# Side-chain substitutions in a minibinder against a Tenacibaculum sigma factor sensor

The target is the sensor of an ECF-type sigma factor from Tenacibaculum.

Target sequence: MKKTILFLIVTFVVFTTYAQRPDKSKIMRAKKIAFITENLDLSEQEAEKFWPLYNKFDKAKRKLYKQEKEEIRNKIRSAGGLDNVSEDEAKRYLKLFHKIKASHEEIKASFHNDLLVFLSAKKVLKLEILEHRFNKNMIKRFKERRGRNRRNQ

Starting minibinder: MNEEAIEEKLDELLDILEDADPGNIEEFKERLDDFAEEVADDLSMEEIDALEEIIYEEFDDPDIIPFEHMLVLKNFFDEVKRRKQ

Predicted complex (target, then binder):
């Protein structure tokens, strides 16, 4: 009875874990949250204010990234490359690219201003440094993982 | 398909990406332009497609690569393929 129930519980946990394929985007976000939490040294009160603002900023940033992908990169790909894009289309893409870049700067400035209400300027600047460091760390970890896999084959 | 050749070019591309300075997009473009000839010479069309798919599957995320750099990367792959034709 007890061993049968334990076996069913363990089997159920294994099935739910296996059937729940991790979304790479969710894993990346969890890694970034852990990295910022470990390195930014937010108090509990600071963290309660920080994370809603960070999530709002991240959502706006991802929307701009998707816009560039769909309205510029994918359009150029569908044309068969830049050589197949008309001069008029290239002017539109360049104008849209600058608009997206400007919008990204605006949402980042707004986010930093909101943080400065309760965080020091040094801590906000540290967050900017950590964002850049996270990008490099993800590339480095991927290189290390693939290098290990090659040696093991 | 030569997986070792793909991995060698992937390692070189990842070095370029890791070293990229967000404040100097022109240096990033120049390094990719120099690398494009090597990739076109050494990889088949199928191997270039495999390399490109790895980059998009693993790194097409604003938390890893800024969108300015992804656009340059897309153009790099288009240029490499154009040289194969």
């Amino acid at each position: 009875m007890k061993k049968t129930i334990l076996f069913l519980i363990v089997t159920f946990v294994v099935f739910t874990t296996y059937a729940q394929r991790p979304d790479k985007s969710k894993i990346m976000r969890a890694k970034k949250i852990a990295f910022i939490t470990e390195n930014l040294d937010l108090s509990e009160q600071e963290a309660e204010k920080f994370w809603p603002l960070y999530n709002k900023f991240d959502k706006a940033k991802r929307k701009l990234y998707k816009q560039e992908k769909e309205e510029i990169r994918n359009k150029i790909r569908s044309a068969g490359g830049l050589d197949n894009v008309s001069e008029d289309e290239a002017k539109r893409y360049l104008k849209l690219f600058h608009k997206i870049k400007a919008s990204h700067e605006e949402i980042k400035a707004s986010f930093h201003n909101d943080l400065l209400v309760f965080l020091s300027a040094k801590k906000v600047l540290k967050l900017e440094i950590l964002e850049h460091r996270f990008n490099k760390n993800m590339i480095k970890r991927f290189k290390e993982r693939r290098g290990r896999n090659r040696r093991n084959q | 398909m030569n997986e070792e050749a793909i991995e060698e070019k992937l390692d070189e591309l990842l070095d370029i990406l890791e070293d990229a300075d967000p404040g100097n997009i022109e240096e990033f473009k120049e390094r990719l332009d120099d690398f494009a000839e090597e990739v076109a010479d050494d990889l088949s069309m199928e191997e270039i497609d495999a390399l490109e798919e790895i980059i998009y599957e693993e790194f097409d995320d604003p938390d890893i690569i800024p969108f300015e750099h992804m656009l340059v990367l897309k153009n790099f792959f288009d240029e490499v393929k154009r040289r194969k034709q």

Every structure and binding effect described here is predicted by computation, and none is measured.

## D78→H

Our first mutant, D78→H, underperforms the starting design in silico. In the binder's fourth helix, D78 only grazes target I76 and G81. Histidine rests against target L82, but elsewhere the binder loses packing on target F134, F97 and R73. One new contact apparently cannot offset those losses, and the starting design remains the baseline.

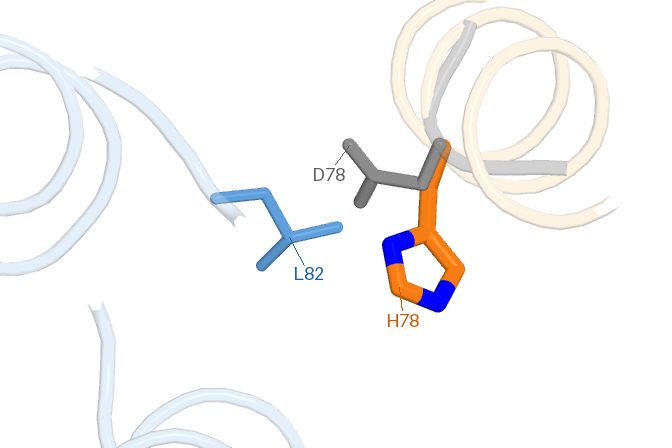
D78→H near target L82, with the old binder laid onto the new pose, the old side chain in gray, the new one in orange and target residues in blue. Dashes in these pictures mark polar contacts in a single prediction; the discussion ignores those that don't recur across predictions.

## E58→L

With E58→L, predicted affinity falls sharply. This glutamate in the binder's third helix forms a salt bridge with target K24 and lies against target F142. Leucine could supply packing but has no charge, and the mutant cannot be placed reliably on the target. We can infer that the acid matters, and we keep it.

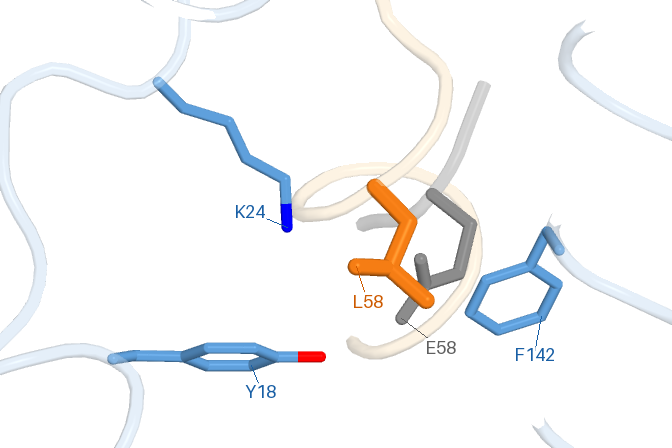
E58→L with target Y18, K24 and F142.

## E68→K

E68→K is expected to be a much weaker binder than the baseline. Binder E68, in the fourth helix, leans on target F97; with lysine there, no dependable complex emerges. Reversing the charge near target K101, on a surface already rich in basic residues, plausibly causes repulsion. The glutamate stays.

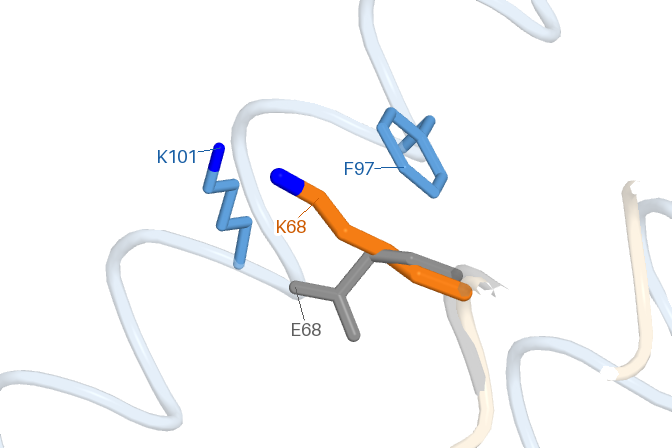
E68→K laid onto the earlier design's pose, with target F97 and K101.

## D11→N/A20→R/I65→L/L71→I

The combination D11→N/A20→R/I65→L/L71→I scores far below the baseline. In the first helix, N11 loses the salt bridge that aspartate makes with target R150. In the loops, position 20 trades a glancing touch on target K136 for one on I139, and position 65 loses its light contact with target Y65. In the fourth helix, I71 meets target I76, whereas leucine sits on R73 and F97.

The whole binder shifts, and binder D61 loses its salt bridge with target R62. We cannot assign the damage to one substitution, and none is retained.

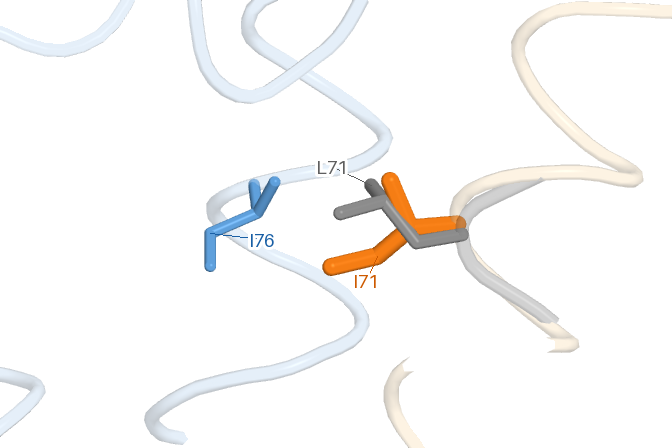
L71→I beside target I76, with the old binder laid onto the new pose.

## L14→A

L14→A is predicted to bind more tightly than the baseline. The leucine, in the binder's first helix, contacts target I139, F142 and K143, and alanine keeps only the latter two. But look at the rest of the binder: L10 now reaches target F142, E18 reaches I139, and E58 adds a salt bridge with R145. The smaller side chain probably lets these residues settle closer. This mutant becomes the baseline.

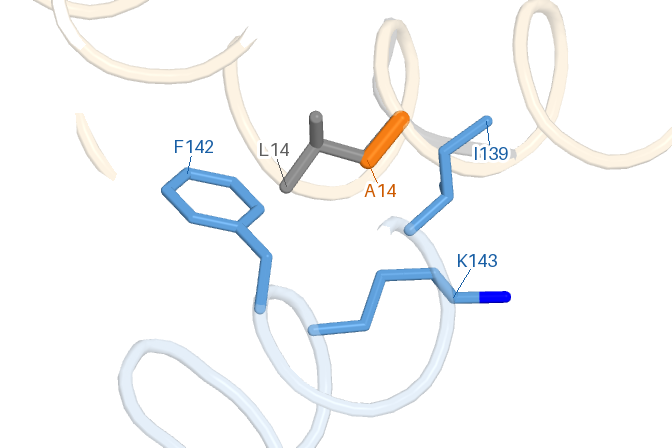
L14→A with target I139, F142 and K143.

## D78→H with A14 in place

On this background, D78→H lowers predicted affinity. Aspartate brushes target I76 and G81, while histidine packs against G81. The contacts do not explain the decline, though giving up a negative charge near a basic target may contribute. We keep D78.

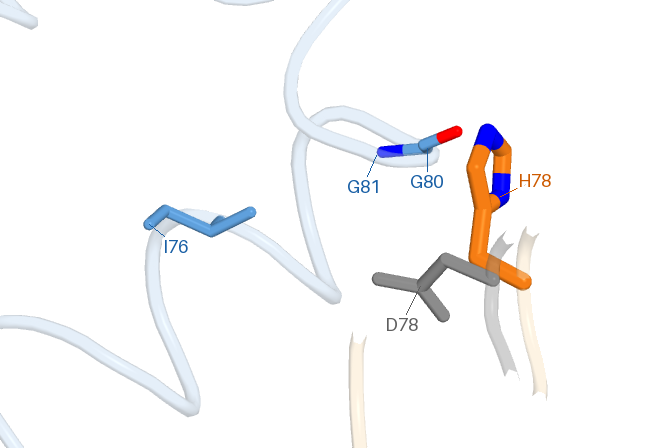
D78→H with target I76, G80 and G81.

## E18→I

Predicted affinity rises with E18→I. Position 18, in the first helix, retains its backbone hydrogen bond to target K136 and its packing on I139. It gives up a salt bridge with target K143 but gains contact with K140, and binder D11 now pairs with K143. A reasonable reading is that isoleucine suits the nonpolar surface of I139 and the lysine's carbon chain, while another acid covers the charge. I18 joins A14 in the baseline.

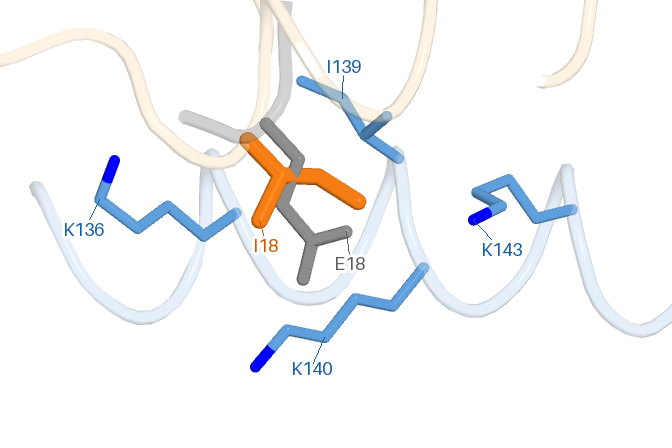
E18→I with target K136, I139, K140 and K143.

## S44→T

S44→T scores about level with the baseline. Neither side chain at this loop position makes a lasting contact with the target. Binder I54 loses contact with target F142, and binder E58 its salt bridge with R145, with no evident net cost. The baseline is unchanged.

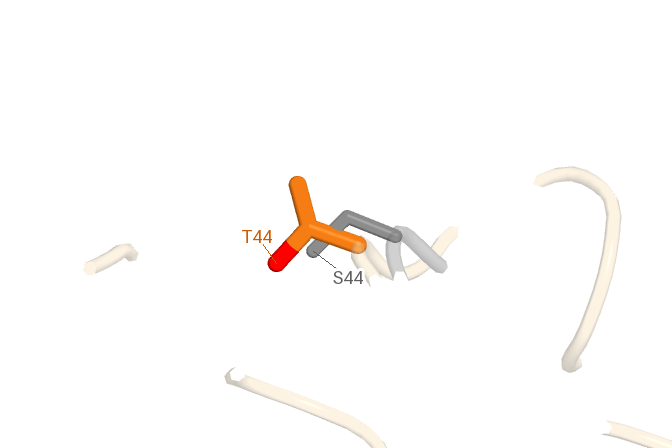
S44→T, with no target residue close enough to be drawn.

## E7→D/D63→E/I65→D/L71→I

The mutant E7→D/D63→E/I65→D/L71→I is predicted to bind far more weakly. In the baseline, binder E7 pairs with target R146, and binder D63, in the loop before the fourth helix, forms salt bridges with target K32, K61 and R62. The backbone of binder I65 hydrogen-bonds to target Y65, and binder L71 lies on target I72, R73 and F97.

The mutant has no trustworthy placement, so we cannot follow these contacts. Altered reach of the two acids, a new loop charge or branching at 71 could each contribute. All four substitutions are dropped.

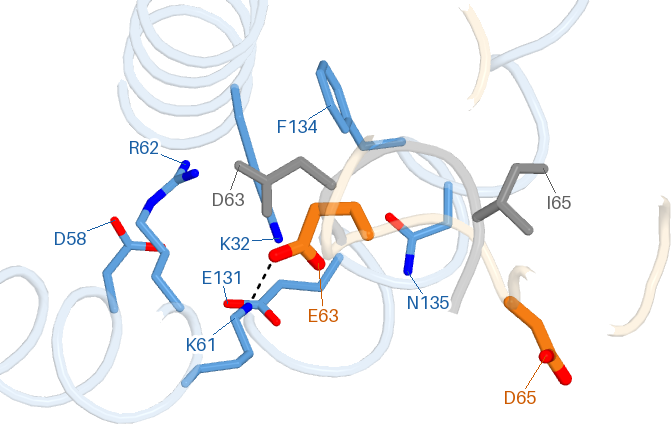
D63→E/I65→D with target residues including K32, K61, R62 and F134.

## I65→V

On its own, I65→V underperforms by a wide margin in silico, leaving no convincing bound arrangement. Binder I65 contacts target Y65 through a backbone hydrogen bond, which valine could also make. The contacts therefore do not account for so large an effect from one methylene group. Isoleucine stays for now.

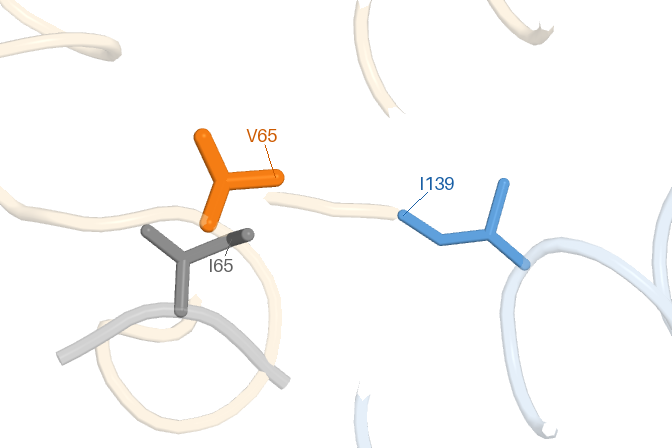
I65→V with target I139.

## D78→H with A14 and I18 in place

Here D78→H is again expected to be a weaker binder. Aspartate skims target I76, G81 and L82, and histidine skims only L82. Binder D60 gains packing on target Y65, but the backbone bond from binder I65 to that tyrosine disappears, as do contacts with target F134 and F97. The substitution may unsettle the wider interface, and we leave it out.

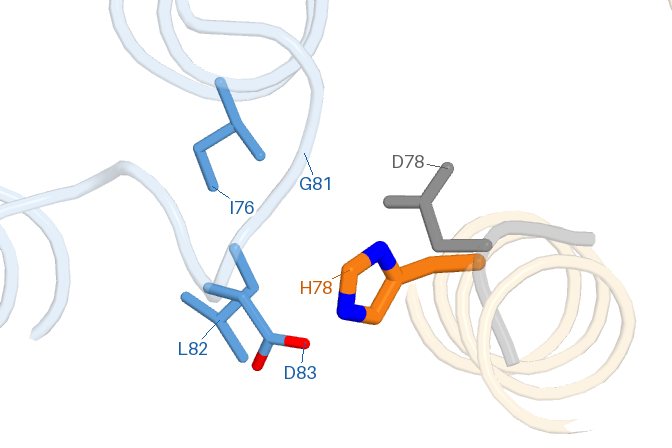
D78→H with target I76, G81, L82 and D83.

## E12→K

Predicted affinity hardly moves with E12→K. Although position 12 is in the binder's first helix, neither glutamate nor lysine engages the target consistently. That probably explains why a charge reversal is tolerated here and costly at binder position 68. The baseline keeps E12.

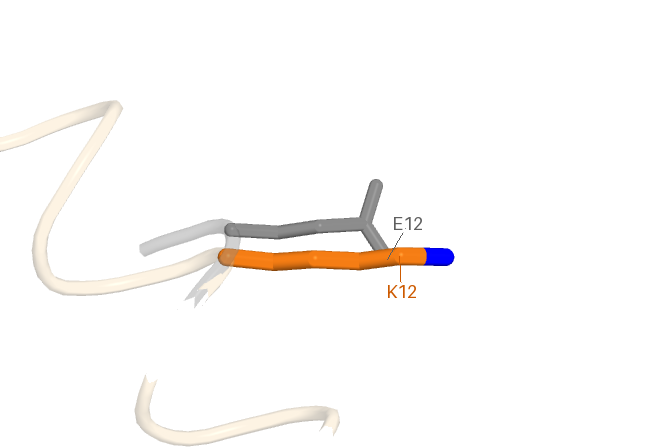
E12→K, with no target residue within drawing range.

## D78→Y

D78→Y scores below the baseline. Tyrosine replaces the aspartate's faint contacts with packing on target G81, while binder I65 loses its backbone bond to target Y65. Tyrosine and histidine both add a ring and remove a negative charge, so either bulk or charge could be responsible. D78 stays.

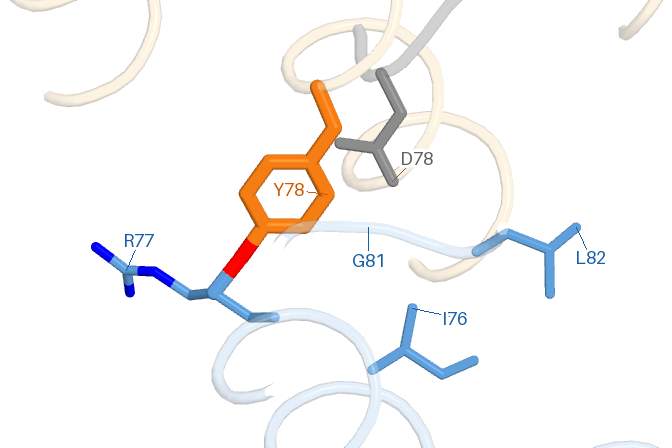
D78→Y with target I76, R77, G81 and L82.

## L10→H

L10→H brings a steep fall in predicted affinity. From the first helix, leucine nestles against target F142 and R146; with histidine, the binder's position on the target becomes uncertain. A polar, rigid ring is probably a poor match for the phenylalanine and the arginine's carbon chain. We retain L10.

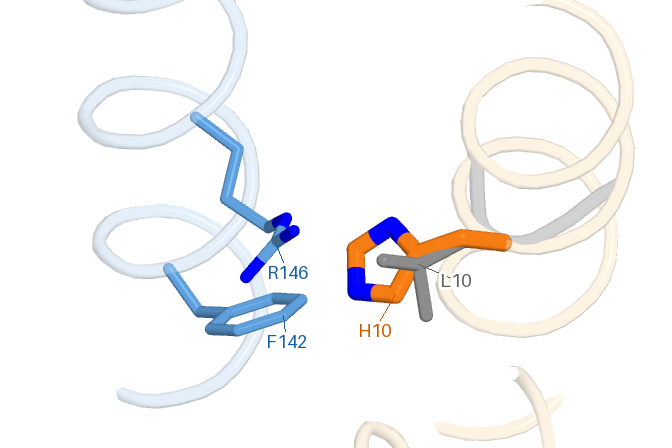
L10→H laid onto the earlier design's pose, with target F142 and R146.

## S44→T/I65→V/L71→F/K74→F

Together, S44→T/I65→V/L71→F/K74→F outperform the baseline in silico. T44 remains free of steady target contacts, and V65 preserves the backbone bond to target Y65. F71 covers the same target residues as leucine: I72, R73 and F97. At 74, lysine sits against target R77, positive beside positive, whereas phenylalanine spreads across R73, I76 and R77. Binder E68 also trades packing on target F97 for a salt bridge with K101.

Aromatic rings can lie well against arginines, and removing a repulsion should help, but neither phenylalanine is tested alone, so the credit belongs to the set. Notice that valine at 65, so costly by itself, is tolerated in this company. All four substitutions enter the baseline.

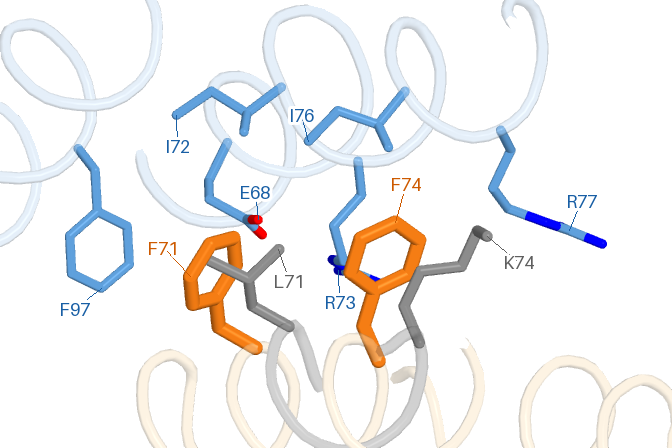
L71→F/K74→F with target E68, I72, R73, I76, R77 and F97.

## L17→Y/E58→Y/D63→H/V65→A

L17→Y/E58→Y/D63→H/V65→A is expected to be a far weaker binder, and it finds no reliable seat on the target. In the baseline, binder L17 just reaches target I139, and binder V65 bonds to target Y65 through its backbone. Binder E58 pairs with target K24 and R145, and binder D63 with K32, K61 and R62. Removing both acids is a plausible cause, consistent with E58→L, but the four effects cannot be separated. The baseline stands.

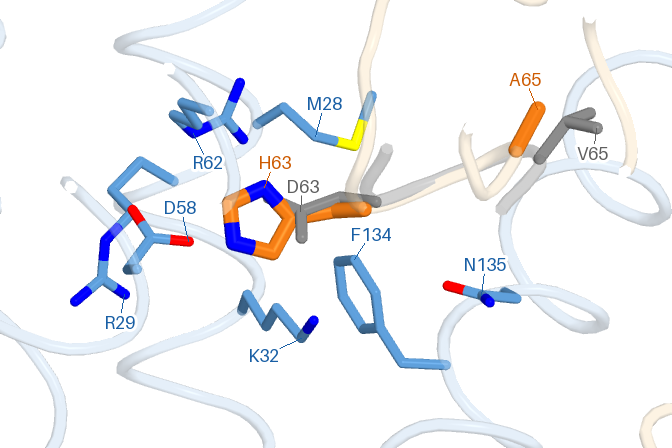
D63→H/V65→A laid onto the earlier design's pose, with target residues including M28, K32, R62 and F134.

## F74→W

F74→W is predicted to bind more weakly. Tryptophan keeps the contacts with target R73 and I76 but loses R77. Binder F59 gains packing on target I139, while binder E7 loses packing on R146, D63 loses F134, and V65 loses its bond to Y65. The larger ring may disturb how the binder sits, so we keep phenylalanine.

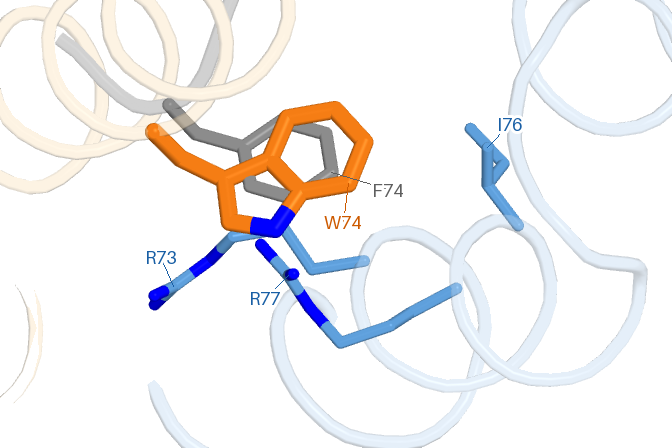
F74→W with target R73, I76 and R77.

## The resulting design

The best design carries L14→A/E18→I/S44→T/I65→V/L71→F/K74→F. It is predicted to bind far more tightly than the starting minibinder, with a confidently modelled interface.

Final sequence: MNEEAIEEKLDELADILIDADPGNIEEFKERLDDFAEEVADDLTMEEIDALEEIIYEEFDDPDIVPFEHMFVLFNFFDEVKRRKQ

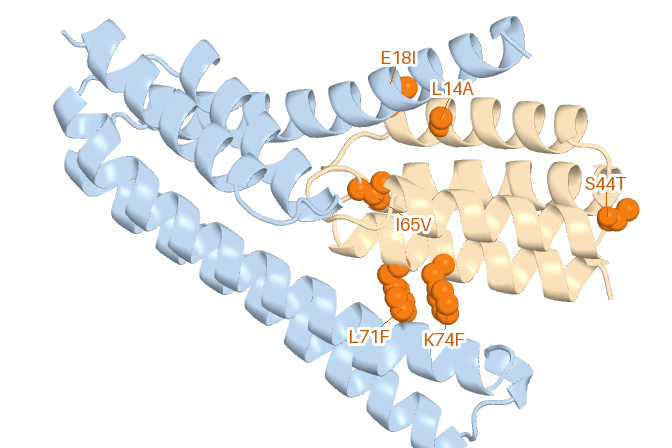
The whole final complex, with the target in pale blue, the binder in pale orange and side chains that differ from the start as orange spheres.

## What this target wants from a binder

The predictions favor acids placed against the target's many basic residues. Binder E7 meets target R146, D11 and D15 meet K143, E58 meets K24 and R145, and E68 meets K101. The binder loop is especially acidic: D60 pairs with target K69 and R73, D61 with R62, and D63 with K32, K61 and R62. Of these acids, only E58 and E68 are substituted alone, and both changes are heavily penalized.

Among the charges, the predictions favor nonpolar side chains of suitable size. Along target I139 to R146, that means leucine at binder position 10, a small alanine at 14 and isoleucine at 18. Binder I64 lies on target M28, M138 and I139, and binder F67 on target Y65 and F97. Binder F71 and F74 cover the patch around target R73, although their benefit is seen only within a combination.

The predictions argue against histidine at binder position 10, leucine in place of the acid at 58, lysine at 68 and tryptophan at 74. They also disfavor histidine or tyrosine at 78, where aspartate ends up hydrogen-bonded to the backbone of target L82. Position 65 calls for caution because its tolerance depends on the surrounding sequence, while the substitutions at 12 and 44, away from the contact surface, make little predicted difference.